Q: The target is a DUF1870 domain-containing protein from Gammaproteobacteria.

Target sequence: MSWLNMNHVELQAIRKILMLEVTEAADVIGNGVSSSTWQSWESGSLAIPDEIQAEIYSLCQMRETLLGETFKELYDKNDGSFNAVGTLRFYSTLKAFLIDYPESNHLCWRLHQSVCSSLFAEGGDVELSTDTPLDKSKYIYKWFSFSTPEQLEHKRIEALINSK

Starting minibinder: SDKEKEIYIETGPGYTRFRVESSNGSVANVNIVIREDKTLKINVIKITRDDDDDDGDAEVINVTLEVKAKDDEDIEEIIELLIEYFAETV

Structure prediction before any mutation:
Amino acid sequence: MSWLNMNHVELQAIRKILMLEVTEAADVIGNGVSSSTWQSWESGSLAIPDEIQAEIYSLCQMRETLLGETFKELYDKNDGSFNAVGTLRFYSTLKAFLIDYPESNHLCWRLHQSVCSSLFAEGGDVELSTDTPLDKSKYIYKWFSFSTPEQLEHKRIEALINSK
Amino acid sequence: SDKEKEIYIETGPGYTRFRVESSNGSVANVNIVIREDKTLKINVIKITRDDDDDDGDAEVINVTLEVKAKDDEDIEEIIELLIEYFAETV
Repeated sequence: MSWLNMNHVELQAIRKILMLEVTEAADVIGNGVSSSTWQSWESGSLAIPDEIQAEIYSLCQMRETLLGETFKELYDKNDGSFNAVGTLRFYSTLKAFLIDYPESNHLCWRLHQSVCSSLFAEGGDVELSTDTPLDKSKYIYKWFSFSTPEQLEHKRIEALINSK
Repeated sequence: SDKEKEIYIETGPGYTRFRVESSNGSVANVNIVIREDKTLKINVIKITRDDDDDDGDAEVINVTLEVKAKDDEDIEEIIELLIEYFAETV
């Protein structure tokens, strides 16, 4: 497996897809490195540590699983009827996200934004709203409501195994 | 990264276990039991420490999951994937 050859442009692209500011990525992915260190990785002036590349790979695999499962749920058809979710609840702030997901964290908030934004932009039938009632029956709710550190590691391992 | 990693692997009938140790004291212990139906029971105990925190509490993660493999080649690929994952993240 050759996922350890991420270049500086790819790192920047992935950070932006995850909707993280530089300071946020340095903190929640970089384990508290300075924003200037993270910027050095994105500029190519400093090599990206192997552990950062591995964390990015696992985040990308989790994101892809979230997108795929949520997309399938939105577009499932049954004989002449549609049960797609037309509107996804979007959290513009971490504070709002933590009200519905009190055991979650900053990285999960940005991952949620990233997934919802891609479903809106690429899904065609998805709208985003801050006012949409929370639907606890949906895959995306269940995934994020159970995101303790142990549950996240479980999900990382599952995503890696399923991606092969 | 200034971390050095050591990996210890033991394989026997119906199991593989491995341990990854980082120079900062972080550790993952992974036990994999392989059933006859090719179900893997994977137990992970991971201890994470900060590089600069000599007195801080370590984060301890204990995870168990089961995965159905397609065949013996798939089992070997899953085990190799897990070793590589923990070698990079511990």

A: Every structure and binding effect here is a computed prediction, not an experimental measurement.

Q: What happens when the binder takes the swaps I61Y, L65R, I78D and F86K?

A: The predicted effect is strongly negative, so the starting design remains the current lead. Binder I61 and L65, on strand 5, and I78 and F86, on the helix, originally pack along the target's P149 to K164 stretch. The variant has no reliable pose. Putting three charges into this greasy surface is a plausible cause.

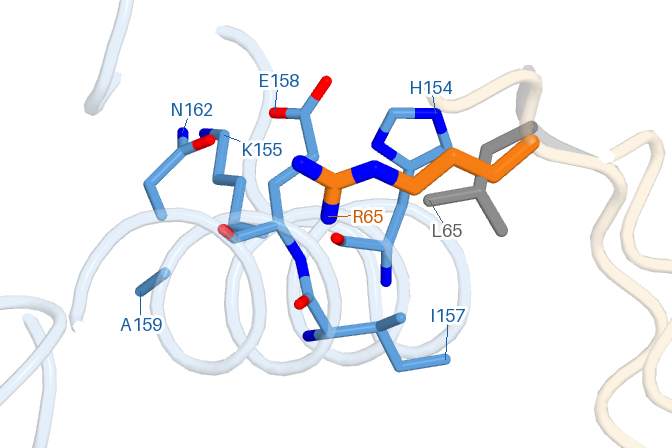
L65R overlaid on the earlier pose near target H154, I157 and E158, with the old side chain gray, the new one orange and target residues blue. In every panel, a dashed line is a polar contact in that particular model; the description keeps to bonds found in a majority of the models.

Q: What about L65M on strand 5 with L81I on the helix?

A: Predicted binding is stronger, and this becomes the current lead. The flexible methionine keeps leucine's contacts with target H154 and I157 and also reaches E158. Binder I81 stays against target L160 while trading M1 for K164, and binder Y85 gains a hydrogen bond to target R156. Either swap could be responsible.

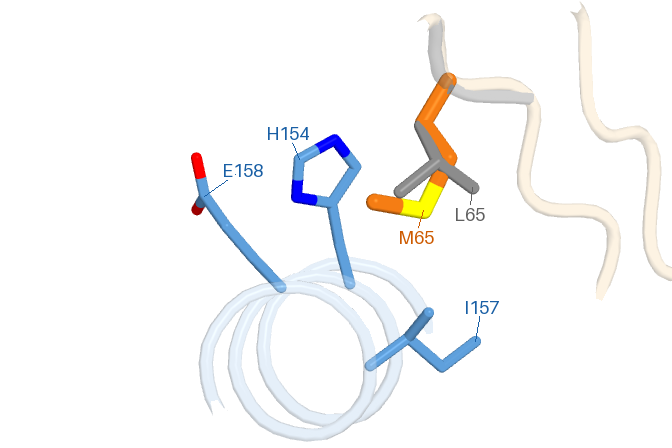
L65M beside target H154, I157 and E158.

Q: The next step combines T11E, D57N and V67S. How does it fare?

A: It is expected to help, and all three carry forward. Binder positions 11 and 57 make no lasting target contact, and loop residue 67 touches target I161 as either valine or serine, so the swapped residues' contacts don't explain the gain. Elsewhere, binder V44, E84 and Y85 pick up packing on target I157, W3 and A54, respectively.

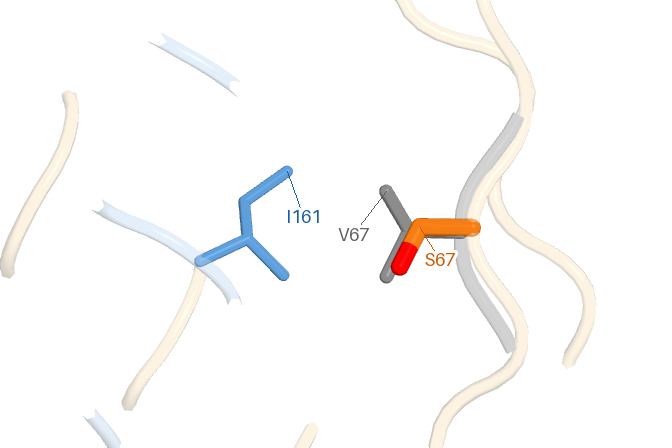
V67S next to target I161.

Q: And V44L, I78V, L82M and E88Y?

A: Predicted binding is about the same, so the current lead stays. On strand 4, binder residue 44 shifts from target I157 to E153. On the helix, V78 still meets target I161, and M82 only grazes the target. Binder Y88 removes a negative charge near target D50 and packs on W3 and D50, but the set yields no net gain.

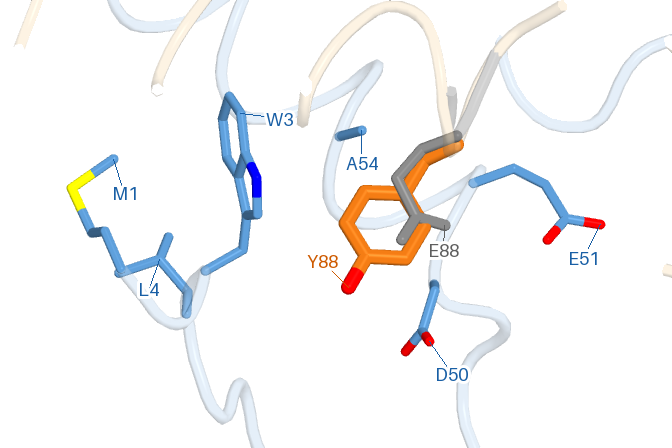
E88Y among target W3, L4, D50 and A54.

Q: What do V44I, I81Y and Y85F do?

A: They are predicted to diminish binding sharply and are dropped. The binder adopts a different pose. Its Y85 had packed on target A54, S58, R156 and L160 and hydrogen-bonded to E55, whereas F85, lacking the hydroxyl, packs only on I157. Binder Y81 keeps just target L160, and I44 hardly reaches I157. The lost hydroxyl or the added bulk at 81 could be to blame.

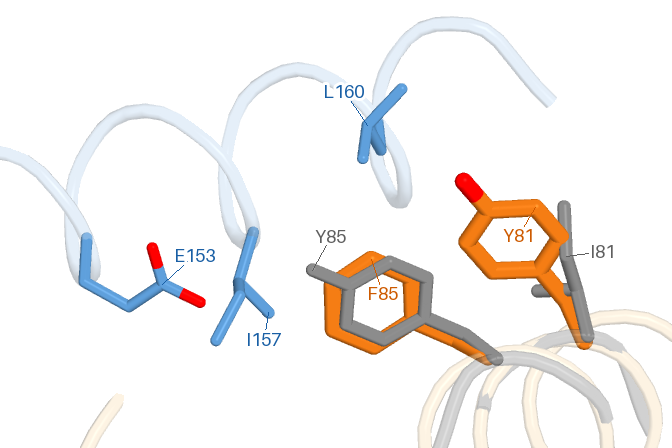
Y85F and I81Y with target E153, I157 and L160.

Q: How about Y15W, M65L and E88L?

A: The predicted effect is positive, making this the current lead. Binder E88, late in the helix, sat close to the like-charged target D50. Leucine removes that repulsion and packs on target W3, L4, D50 and A54, which probably helps, though it isn't tested alone. Binder residue 15 has no stable target contact either way, and the restored L65 keeps methionine's partners.

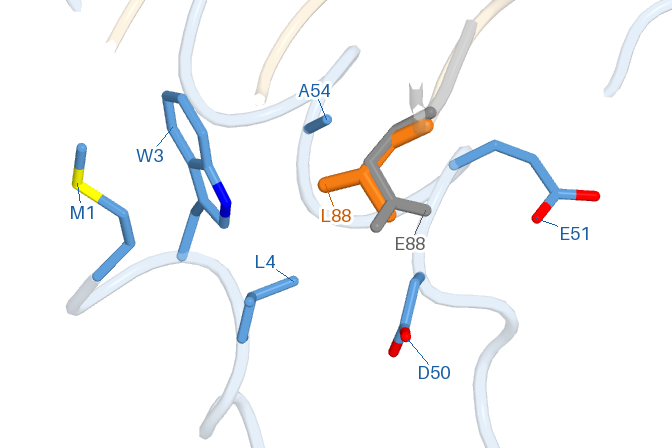
E88L with target W3, L4, D50 and A54.

Q: What follows from V63P, Y85D and L88F?

A: Predicted binding is much weaker, and the current lead holds. Binder D85 forms a salt bridge with target R156 and still touches L160, but loses tyrosine's reach to W3, A54, E55 and S58. Binder F88 has no steady contact left. Proline at 63 keeps valine's partners, though it lacks a backbone NH and may disturb strand 5.

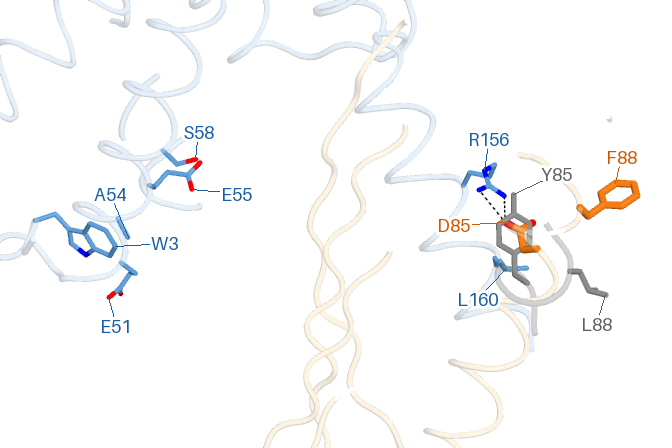
Y85D and L88F near target W3, A54, R156 and L160.

Q: Suppose the step is I42M, V63R and Y85H?

A: It is expected to hurt badly and is set aside. No dependable pose emerges, so the new contacts are unknown. In the current lead, binder I42 brushes target I161, and V63 sits against target E150, E153 and H154. Arginine may be too large there despite the nearby acids, and histidine may not span tyrosine's site.

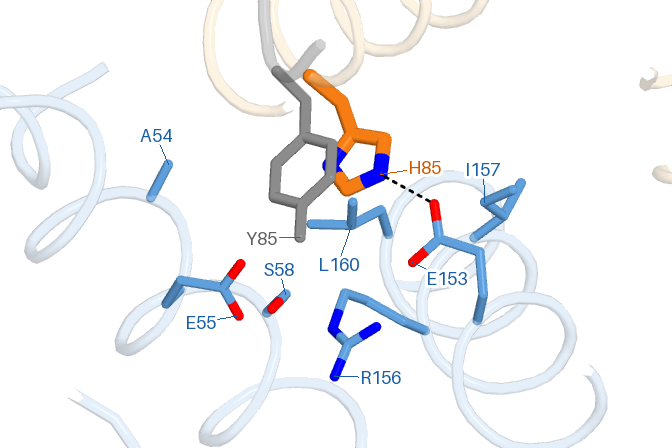
Y85H near target A54, E55, S58, R156 and L160.

Q: What is the result of L65Y with Y85V?

A: The pair is predicted to diminish binding and isn't kept. Binder Y65 adds target I161 to leucine's partners, while binder S67 loses that same contact. Binder V85 retains only target L160, suggesting that valine is too short to bridge to the helix carrying A54, E55 and S58.

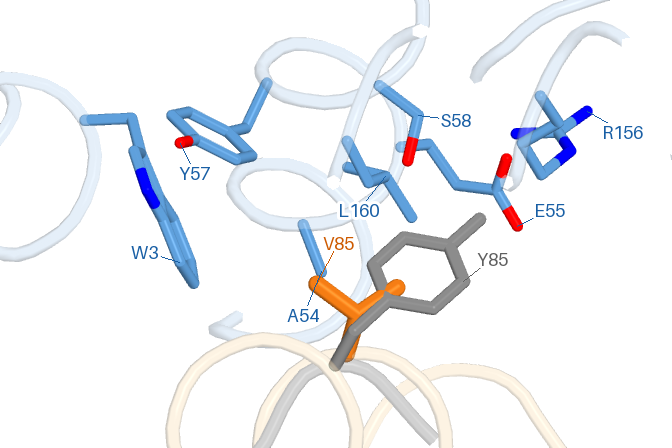
Y85V with target A54, E55, S58 and L160.

Q: And I42K on strand 4 with N62L on strand 5?

A: The predicted effect is strongly negative, so neither carries forward. Binder K42 loses isoleucine's light touch on target I161, and the backbone hydrogen bond from binder residue 62 moves from target E150 to H154. The salt bridge between binder K46 and target E153 also disappears. Some new packing forms, but the sheet seems to have slid along the target helix.

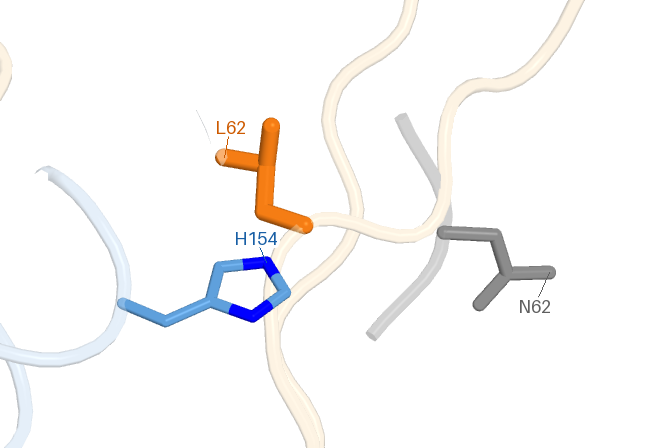
N62L beside target H154.

Q: What comes of S1Q, S67R, L82V and L88T?

A: Predicted binding is weaker, leaving the current lead in place. Binder R67 gains hydrogen bonds to target N162 and the I161 backbone, but the smaller, more polar T88 loses target W3 and L4. Binder Q1 and V82 give up faint contacts with target E51 and I157, respectively. The lost hydrophobic packing may outweigh the new bonds.

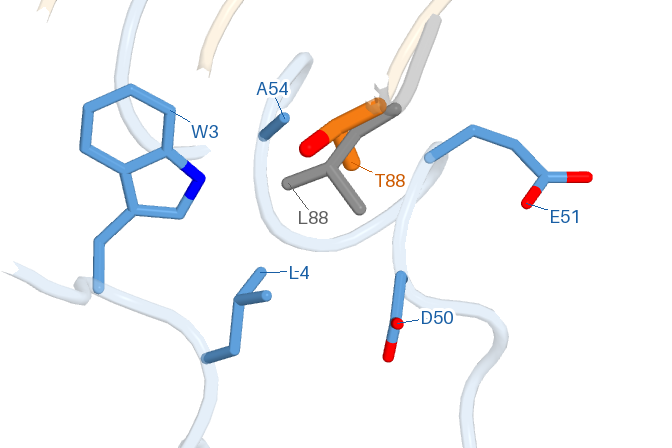
L88T near target W3, L4, D50 and A54.

Q: How do Y85R and L88M compare?

A: The predicted effect is neutral, and the current lead is unchanged. Binder R85 makes a salt bridge with target E55, hydrogen-bonds to S58 and the A54 backbone, and packs on R156 and L160, though R156 shares its charge. Its long, polar-tipped side chain seems able to stand in for tyrosine. Binder M88 keeps target W3, L4 and A54.

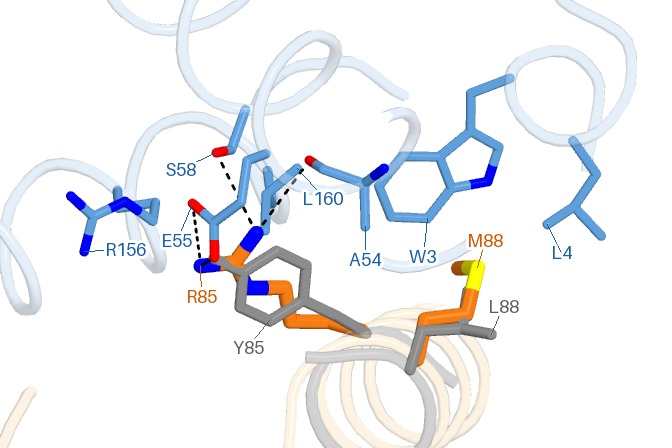
Y85R and L88M with target W3, A54, E55, S58 and R156.

Q: What about K46R and E59L, both in the sheet?

A: They are expected neither to help nor to hurt, and aren't adopted. Binder R46 preserves lysine's salt bridge with target E153, while residue 59 only skims target P149 before and after. Either positive side chain appears to serve at 46.

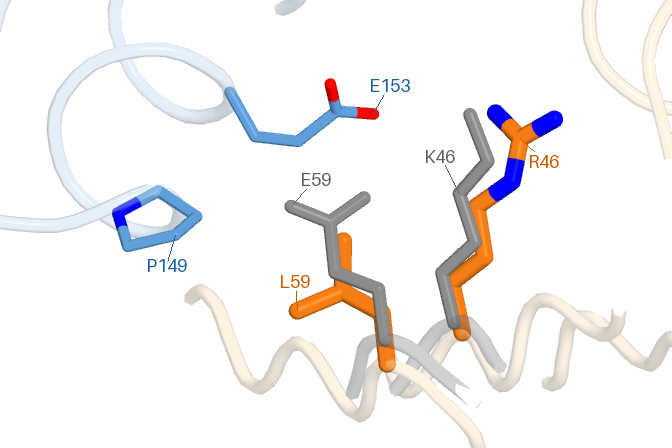
K46R and E59L by target P149 and E153.

Q: What happens with N24D, V27T, K70F and E84M?

A: This step is predicted to boost binding and becomes the current lead. Binder loop residue 70, which had no steady contact, now packs on target K164 as phenylalanine. On the helix, binder residue 84 moves from target M1 and W3 to W3 and L4, a hydrophobic patch that should suit methionine better than glutamate. Binder positions 24 and 27 have no persistent target contact.

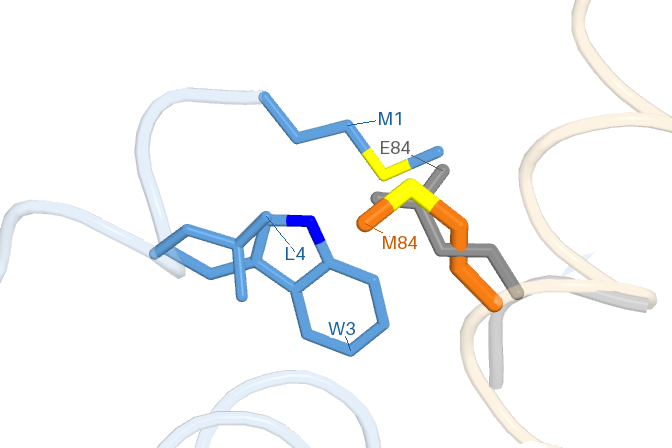
E84M beside target M1, W3 and L4.

Q: And N62Y, E77D, M84V and L88Y?

A: They are expected to hurt, so the current lead stands. Binder Y62 still only grazes target E150, and D77 keeps the salt bridge with target K164. The shorter V84 trades target L4 for M1, while binder Y88 hydrogen-bonds to target D50 and touches L4 but leaves A54. A poorer fit at 84 or 88 is plausible, though unproven.

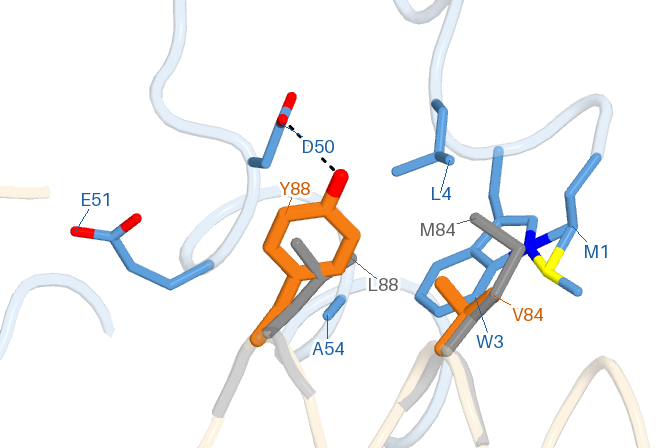
L88Y and M84V among target M1, W3, L4, D50 and A54.

Q: What do F70K and M84E do?

A: Predicted binding is far weaker, and both are rejected. These swaps restore the original charged residues, and neither holds a target contact. Binder I42, V63 and D74 also lose packing on target I161, I157 and K164, respectively. Since D24 and T27 remain in the binder, this points to F70, M84 or both as the source of the earlier gain.

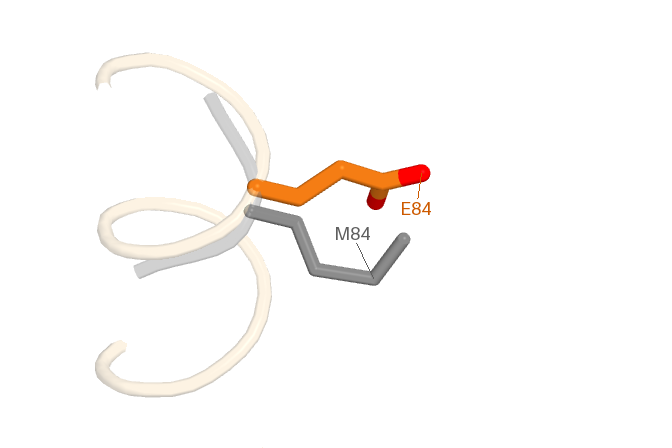
M84E, with no target residue close enough to be drawn.

Q: How does the binder fare with I78F, M84Y, Y85A and T89K, all on the helix?

A: The predicted effect is severely negative, and the current lead stays. The variant has no trustworthy pose. Previously, binder I78 packed on target I161 and K164, M84 on W3 and L4, and T89 on E55. Alanine removes the ring behind binder Y85's broad contacts, and larger residues at 78 and 84 may crowd the interface, but their effects can't be separated.

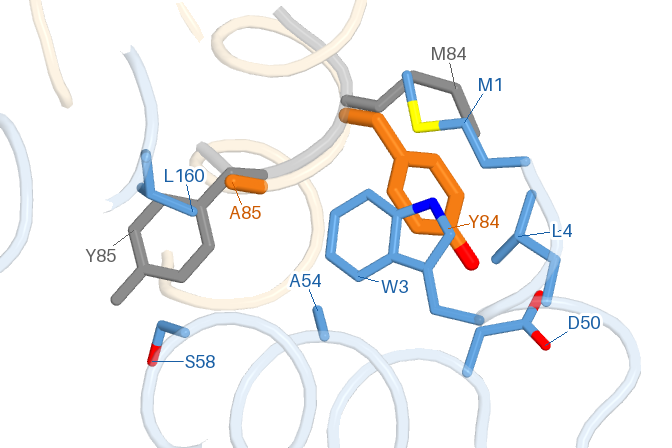
Y85A and M84Y overlaid on the earlier pose near target W3, L4, A54 and L160.

Q: Which design is best overall?

A: The one from the N24D, V27T, K70F and E84M step, which also carries T11E, Y15W, D57N, V67S, L81I and E88L. Its predicted binding is far stronger than the starting design's, and its interface is modelled with confidence.

Its sequence: SDKEKEIYIEEGPGWTRFRVESSDGSTANVNIVIREDKTLKINVIKITRDDDDDDGNAEVINVTLESKAFDDEDIEEIIEILIMYFALTV

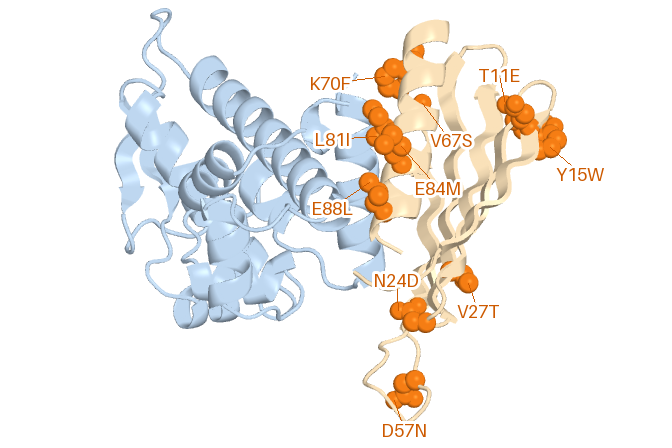
The whole final complex, with the target pale blue, the binder pale orange and side chains that differ from the start as orange spheres.

Q: What does this target want from a binder?

A: The predictions favor a hydrophobic face along the target's C-terminal helix, especially H154, I157, L160 and I161. Binder I42, V44, I61, V63, L65, I78, I81, L82 and F86 supply it, with methionine also workable at 65. At the edges, they favor a positive residue at binder 46 for target E153, an acid at 77 for target K164, and phenylalanine at 70 against that same lysine.

Binder position 85 bridges target helices and appears to need length and a polar tip, as in tyrosine or arginine. Flexible or aliphatic hydrophobic residues look best nearby: methionine at 84, and leucine or methionine at 88, facing target W3, L4 and A54.

Since the swaps came in groups, the cautions are inferences. The predictions argue against charges in the hydrophobic face, acids at binder 84 or 88, and short or wholly nonpolar residues at 85. An added hydrogen bond or salt bridge is not expected to make up for lost packing.